# Editing a minibinder against a bacterial RelE/ParE toxin

A tryptophan sat in a loop at the heart of this binding site, followed by two prolines and a helix rich in greasy side chains. It belonged to the target, a bacterial RelE/ParE family toxin from a type II toxin-antitoxin system.

Target sequence: MRVVWTPEAQQDRADVWDYIAADNPRAAVRMDEIFSDAAARLIQHPMLGKPGKIPGTRELIPHESYRLVYQIDGETVWILTLVHTARLWPPVRDYDMIMATMKRRVDRLLSSQTAVGGRRPPADCGRYI

Starting minibinder, 88 residues: MSSLFSGPYGEVMFKYFLMVLGFVLLELFEKHPNAEKFSKKEAKNLAKKYYKKYGFKNVDKKIDFIVKIISKLSKEELKKLLEKIANQ

The predicted pose of the binder on its target:
């Protein structure tokens, strides 16, 4: 197995470095070594992480504050993102409810736009047909 | 650009891209019901707002793509696209 960091994961790693190094450069070095060592372990143990919240991904917590999200694709372990454990993952909670809300607003929008001169459609606000 | 949305992770990120595009279109149609074209600057600012709301990072290419879609498609095509997004 080989391990490759995606451009997104490389940027996440750099962002973590910048955040920690602003207050403590030595701590930033230590944290980056933790990430490097965790990634190296996936060479021999690609199944080390748990099945991820996003189906087809896996998750490893190399430090209590960070989640490493990865995917196995043939002979390659792709490190997809590095996320602070305090953040919601996946980033959109209640996706189905959010999309249902969108659908209701879209239906209202299109109903008001299809109303032509004359009578209003019977399916107005607060009524069901 | 298969590399933006390929694989299981990419498919979920594409789903989130469509969600953001849908809310941007919805807000533009609500605010400008008689407009035939929308402002690129307003579309860009709305896309930034929705990506920030959900805590996404590294979104510049996705925002540029949203603005391109909104600027290239007609009002009727954008309306059909919004319907398709909302009815998935």
């Amino acid at each position: 197995m080989r391990v490759v960091w995606t451009p997104e994961a490389q940027q996440d790693r750099a962002d973590v470095w910048d955040y920690i190094a602003a207050d403590n450069p030595r701590a930033a070095v230590r944290m980056d070594e933790i990430f490097s060592d965790a990634a190296a372990r996936l060479i021999q143990h690609p199944m080390l992480g748990k099945p991820g919240k996003i189906p087809g991904t896996r998750e490893l917590i190399p430090h209590e504050s960070y989640r490493l999200v990865y995917q196995i694709d043939g002979e390659t372990v792709w490190i997809l993102t590095l996320v602070h454990t305090a953040r919601l993952w996946p980033p959109v909670r209640d996706y189905d409810m959010i999309m249902a809300t969108m659908k209701r607003r879209v239906d209202r929008l299109l109903s008001s736009q299809t109303a032509v001169g004359g009578r209003r459609p019977p399916a107005d606000c607060g009524r069901y047909i | 650009m298969s590399s933006l949305f390929s694989g299981p992770y990419g498919e979920v990120m594409f789903k989130y891209f469509l969600m953001v595009l849908g809310f941007v279109l919805l807000e533009l149609f609500e605010k400008h019901p008689n407009a035939e074209k929308f402002s690129k600057k307003e579309a860009k600012n709305l896309a930034k707002k929705y990506y920030k709301k959900y805590g996404f990072k590294n979104v510049d290419k996705k925002i540029d793509f949203i603005v391109k879609i909104i600027s290239k498609l007609s009002k009727e095509e954008l309306k059909k696209l919004l319907e398709k997004i909302a009815n998935q």

All structures and binding changes here came from a model's predictions and its scoring of each interface, with nothing measured.

At the start, the binder's first helix ran from target Trp89 and Ile54 to the target helix spanning Tyr95 to Gln113. The binder's fourth helix met that helix too, while its second helix and the following loop approached target Pro91 and Val92. Each mutant was compared with its parent, the best design at the time.

## Y9W

Y9W ranked lower than the parent. Binder Tyr9, in the first helix, had hydrogen-bonded to target Glu8 and rested against Ile54, Leu80 and Trp89. Tryptophan kept only the last two, suggesting that a larger ring could not make up for the lost hydroxyl.

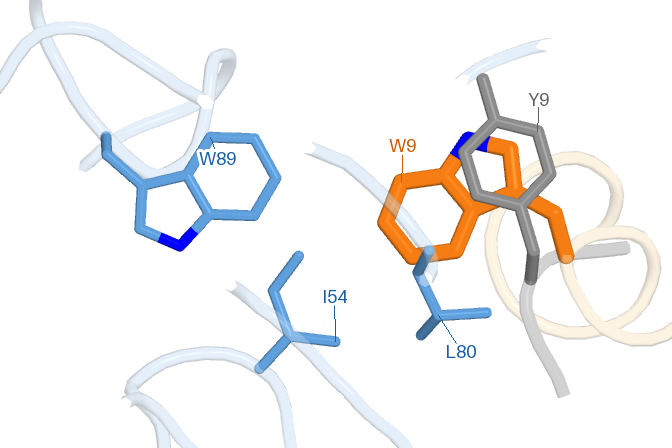
Y9W with the old binder laid onto the new pose, showing the old side chain in gray, the new in orange, and target Ile54, Leu80 and Trp89 in blue. In every panel, a dashed line is a polar contact in that particular model; the text counts only contacts that most of the models share.

## L26K

With L26K, predicted binding was far weaker. Leu26, in the binder's first helix, had lain against target Arg105 and Val106, and the mutant could not be placed reliably. Repulsion between lysine and that arginine was a plausible cause.

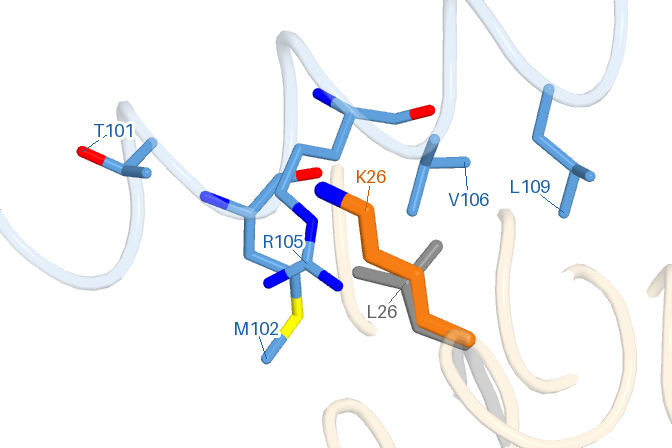
L26K laid onto the parent's pose, beside target Arg105 and Val106.

## Y54W+K79Q

Y54W+K79Q left computed binding about level. In the binder's second helix, tryptophan covered target Val92 and Ile98 as Tyr54 had. In the fourth, Gln79 touched target Leu110 in place of Lys79's hydrogen bond to Gln113. Neither edit was kept.

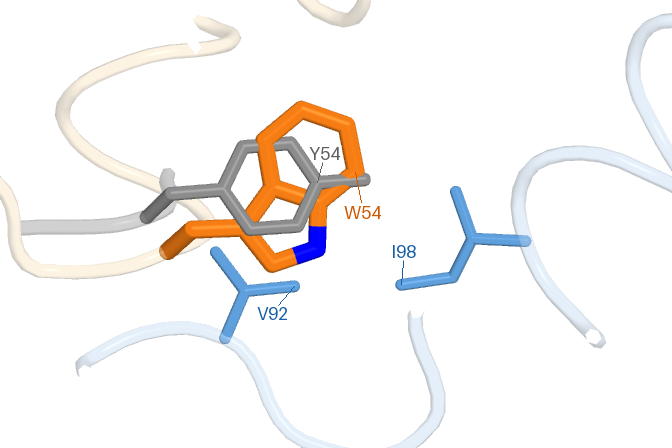
Y54W beside target Val92 and Ile98.

## Y16E

Y16E was expected to reduce affinity. The binder's first-helix Tyr16 had spanned target Pro91, Val92 and Tyr95, whereas glutamate reached only Pro91. A charge probably suited this nonpolar patch poorly, and a new salt bridge from binder Lys57 to target Asp12 did not compensate.

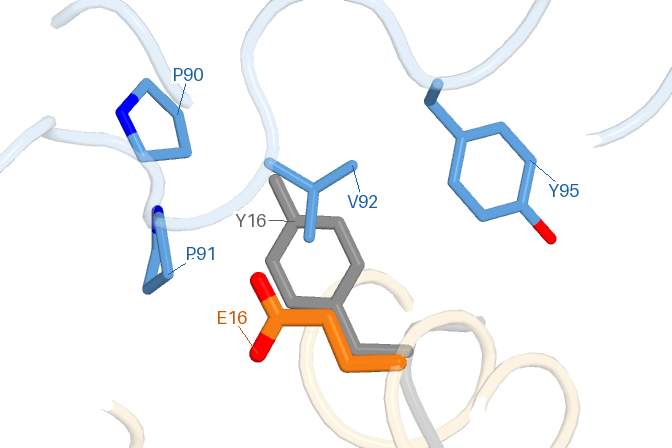
Y16E near target Pro91, Val92 and Tyr95.

## L26M+N87D

L26M+N87D ranked alongside the parent and was set aside. Binder Met26 kept leucine's partners and added target Met102. Near the binder's end, Asp87 turned a hydrogen bond with target Lys103 into a salt bridge. The extra interactions brought no net gain.

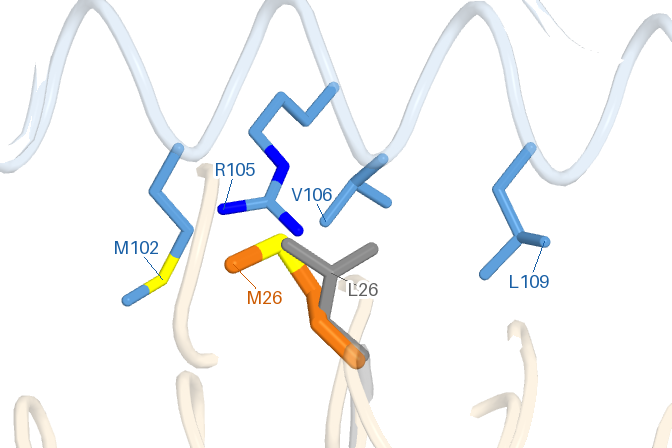
L26M among target Met102, Arg105, Val106 and Leu109.

## K15R

Predicted binding hardly moved with K15R, so the parent stayed. Arginine leaned on target Tyr95 from the binder's first helix just as lysine had, consistent with both offering a long, positively tipped chain.

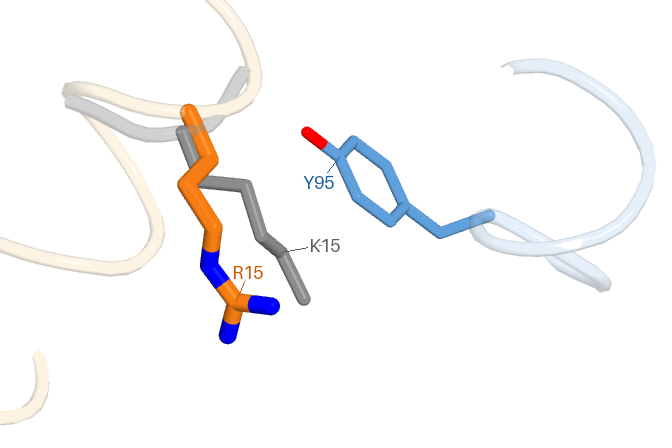
K15R next to target Tyr95.

## K15I+F29N

K15I+F29N was far inferior by the score. Binder Lys15 and Phe29 had met target Tyr95 and Leu109, near opposite ends of the target helix. The mutant had no trustworthy docking, and the loss could not be assigned to either edit.

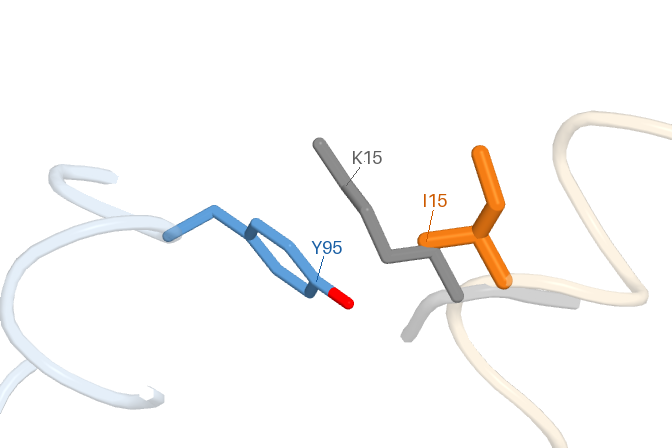
K15I with target Tyr95.

## Y54M

Computed binding went down with Y54M. Methionine held target Val92 but lost Ile98, and binder Tyr16 and Phe56 also shed contacts with the target loop. Since tryptophan had been tolerated here, a broad aromatic ring seemed to support this cluster.

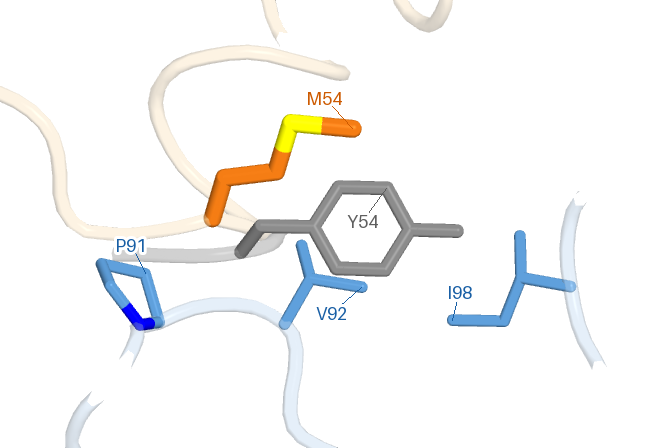
Y54M beside target Pro91, Val92 and Ile98.

## M19W+A86W

M19W+A86W ranked far lower. Binder Met19 had nestled among target Val92, Tyr95 and Met99, and the fourth helix's Ala86 against target Met102, Lys103 and Val106. No dependable arrangement emerged for the mutant. Either tryptophan, or both, may have been too bulky.

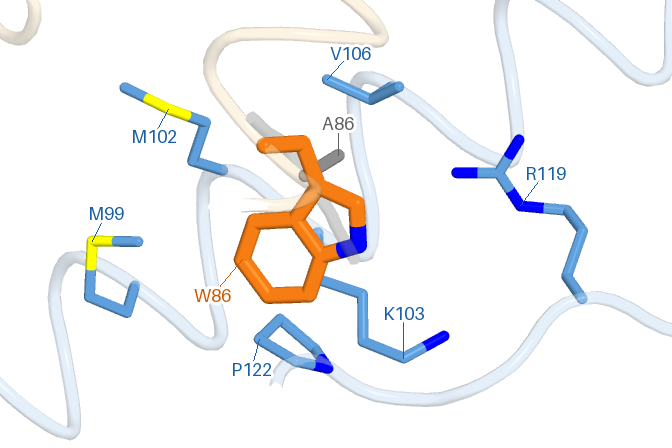
A86W amid target Met99, Met102, Lys103 and Val106.

## L4E

L4E ranked higher and became the parent. Neither leucine nor glutamate, in the binder's opening loop, touched the target consistently. Binder Met19 gained target Ile98, but that had also happened in lower-ranked mutants, so the contacts did not explain the improvement.

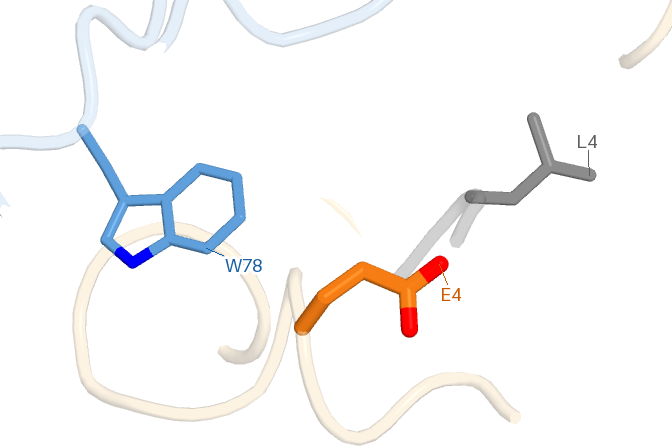
L4E and target Trp78, with the old binder laid onto the new pose.

## Y16I

Y16I weakened predicted binding relative to the new parent. Of binder Tyr16's target partners, isoleucine retained Val92 and lost Pro91 and Tyr95. With glutamate also falling short, the position appeared to need the ring's reach, which greasiness alone could not supply.

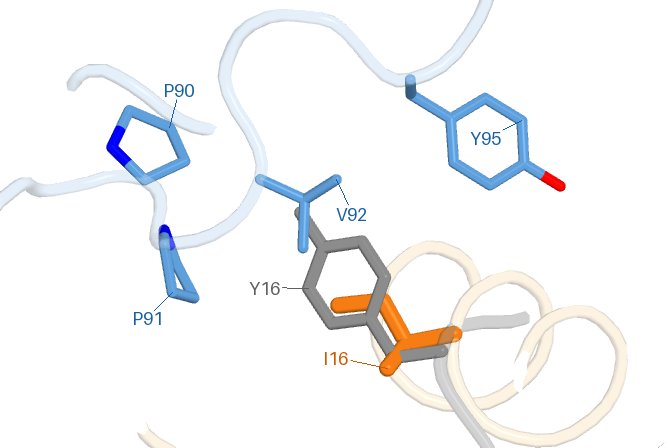
Y16I near target Pro91, Val92 and Tyr95.

## F56R+A86G

F56R+A86G was expected to reduce affinity sharply. In the binder's loop, Arg56 kept target Pro91 and formed a salt bridge with Glu8, but gave up Val92. Binder Gly86 only grazed target Lys103 and Val106. Lost nonpolar contact and glycine's tendency to loosen helices could both have contributed.

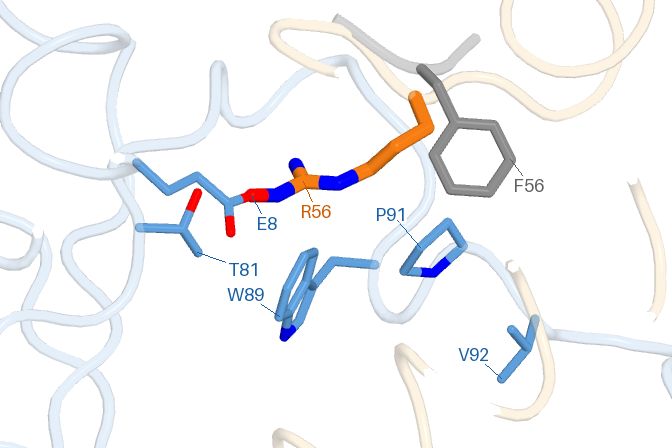
F56R among target Glu8, Trp89, Pro91 and Val92.

## F23P

Computed binding went down steeply with F23P. Binder Phe23 had covered target Ile98 and Met102, while proline reached only Met102. Lacking a backbone amide hydrogen, proline probably also disturbed the binder's first helix.

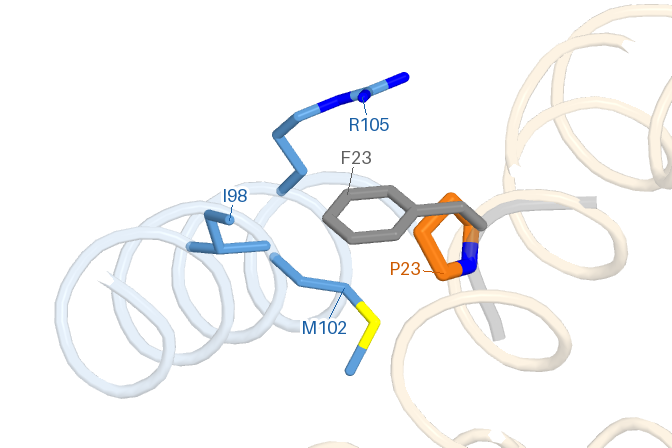
F23P facing target Ile98, Met102 and Arg105.

## E30D+K79R

E30D+K79R was roughly equal by the score and was not kept. Binder Asp30, though shorter than glutamate, preserved the salt bridge to target Arg105. Binder Arg79 lay against target Leu110 without lysine's hydrogen bond to Gln113.

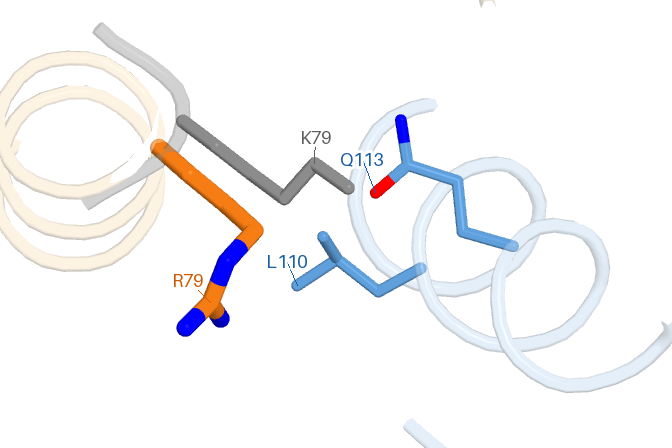
K79R beside target Leu110 and Gln113.

## F5Y+P8L

F5Y+P8L proved inferior by the score. Binder Tyr5 found target Thr6 and Leu80, where phenylalanine had lacked a steady partner, and Leu8 touched target Pro55 instead of Gly56. Meanwhile, binder Tyr9 lost its hydrogen bond to target Glu8, which may have outweighed the additions.

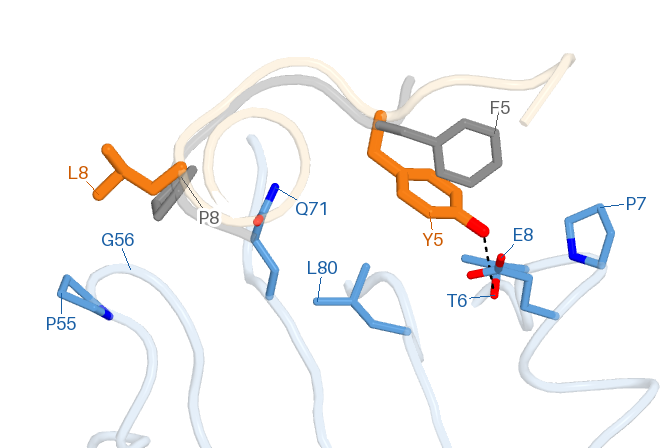
F5Y+P8L near target Thr6, Glu8, Pro55, Gly56 and Leu80.

## G22Y+E83Y

Predicted binding was weaker for G22Y+E83Y. Binder Gly22 had scarcely reached target Met102, whereas tyrosine pressed against Met99, Met102 and Val106 and hydrogen-bonded to the target backbone. Binder Tyr83 kept glutamate's contact with target Leu110. The richer contacts did not explain the decline, though crowding between the helices was possible.

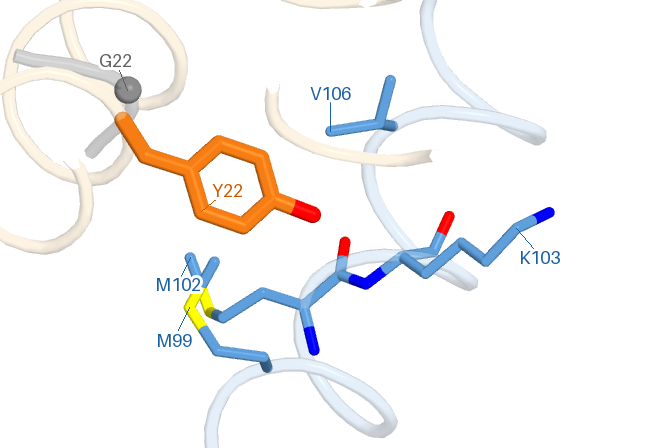
G22Y among target Met99, Met102, Lys103 and Val106.

## F56M+A86T

F56M+A86T was expected to enhance affinity, and both edits joined L4E in the parent. Binder Met56 kept target Pro91 but released Val92, while Thr86 retained alanine's target partners, Met102, Lys103 and Val106. Threonine may have filled that space more snugly, but neither edit was tested alone.

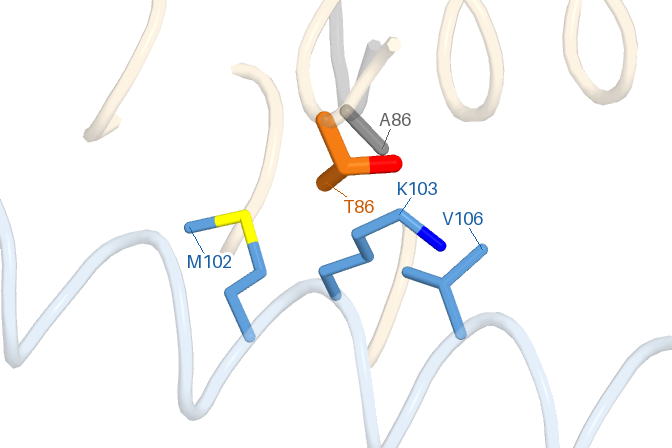
A86T against target Met102, Lys103 and Val106.

## G55Q+K79N

G55Q+K79N made little difference to computed binding and was dropped. Binder Gln55, like the loop glycine before it, only brushed target Arg87. The shorter Asn79 nearly let go of target Leu110 and Gln113, suggesting that those contacts mattered little.

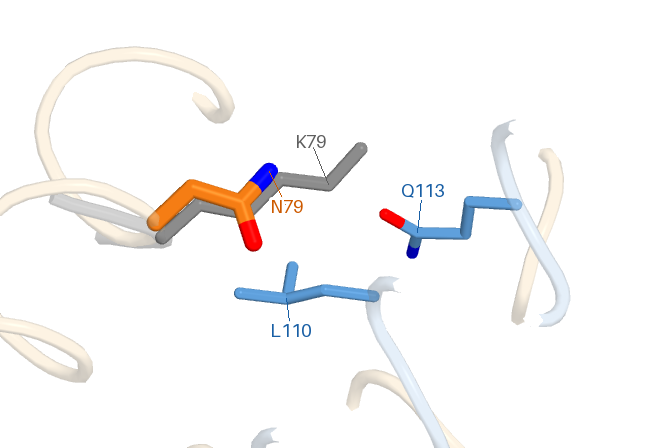
K79N near target Leu110 and Gln113.

## L26Q

L26Q ranked about level with the parent, which was retained. Glutamine met target Arg105 and Val106 as leucine had. Tolerance of a neutral polar residue supported the idea that lysine's trouble here had been its charge.

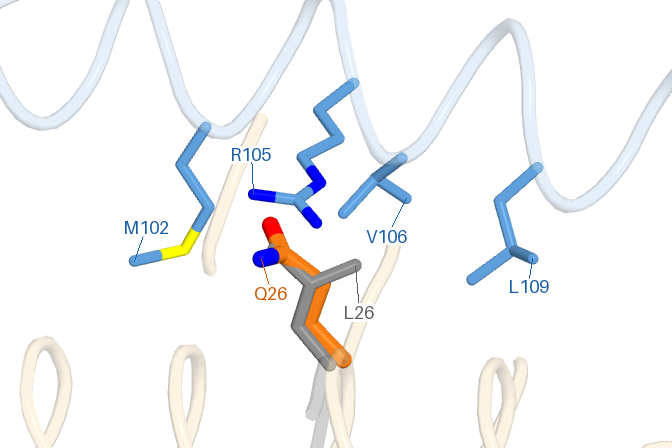
L26Q beside target Met102, Arg105, Val106 and Leu109.

## L4E+F56M+A86T

The best design overall carried L4E+F56M+A86T. It ranked far higher than the start, with a confidently predicted interface.

Final sequence: MSSEFSGPYGEVMFKYFLMVLGFVLLELFEKHPNAEKFSKKEAKNLAKKYYKKYGMKNVDKKIDFIVKIISKLSKEELKKLLEKITNQ

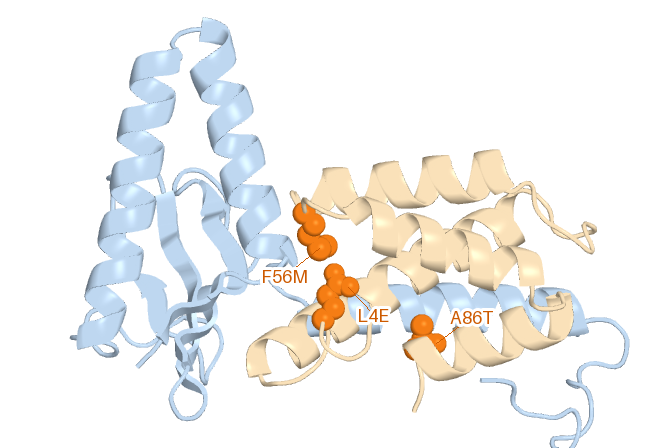
The final complex, with the target pale blue, the binder pale orange and the L4E+F56M+A86T side chains as orange spheres.

## What this target wanted

The predictions favored aromatic binder residues along the target's nonpolar surface: Tyr9 by Trp89, with a hydrogen bond to Glu8; Tyr16 across Pro91, Val92 and Tyr95; and a ring at position 54 over Val92 and Ile98. Binder Met19, Phe23 and Phe29 continued this strip along the target helix, although only drastic edits probed them.

Near target Arg105, the predictions favored a neutral residue at binder position 26 and accepted either acid at 30. They preferred glutamate at binder position 4, for unclear reasons, and methionine at 56 paired with threonine at 86. Position 79 was permissive.

The binder changes they disfavored included positive charge at 26, proline in the middle of the first helix, and paired edits that put large rings at 19, 22 or 86 or stripped nonpolar contact from 29 or 86. Added contacts alone were a poor guide to stronger predicted binding.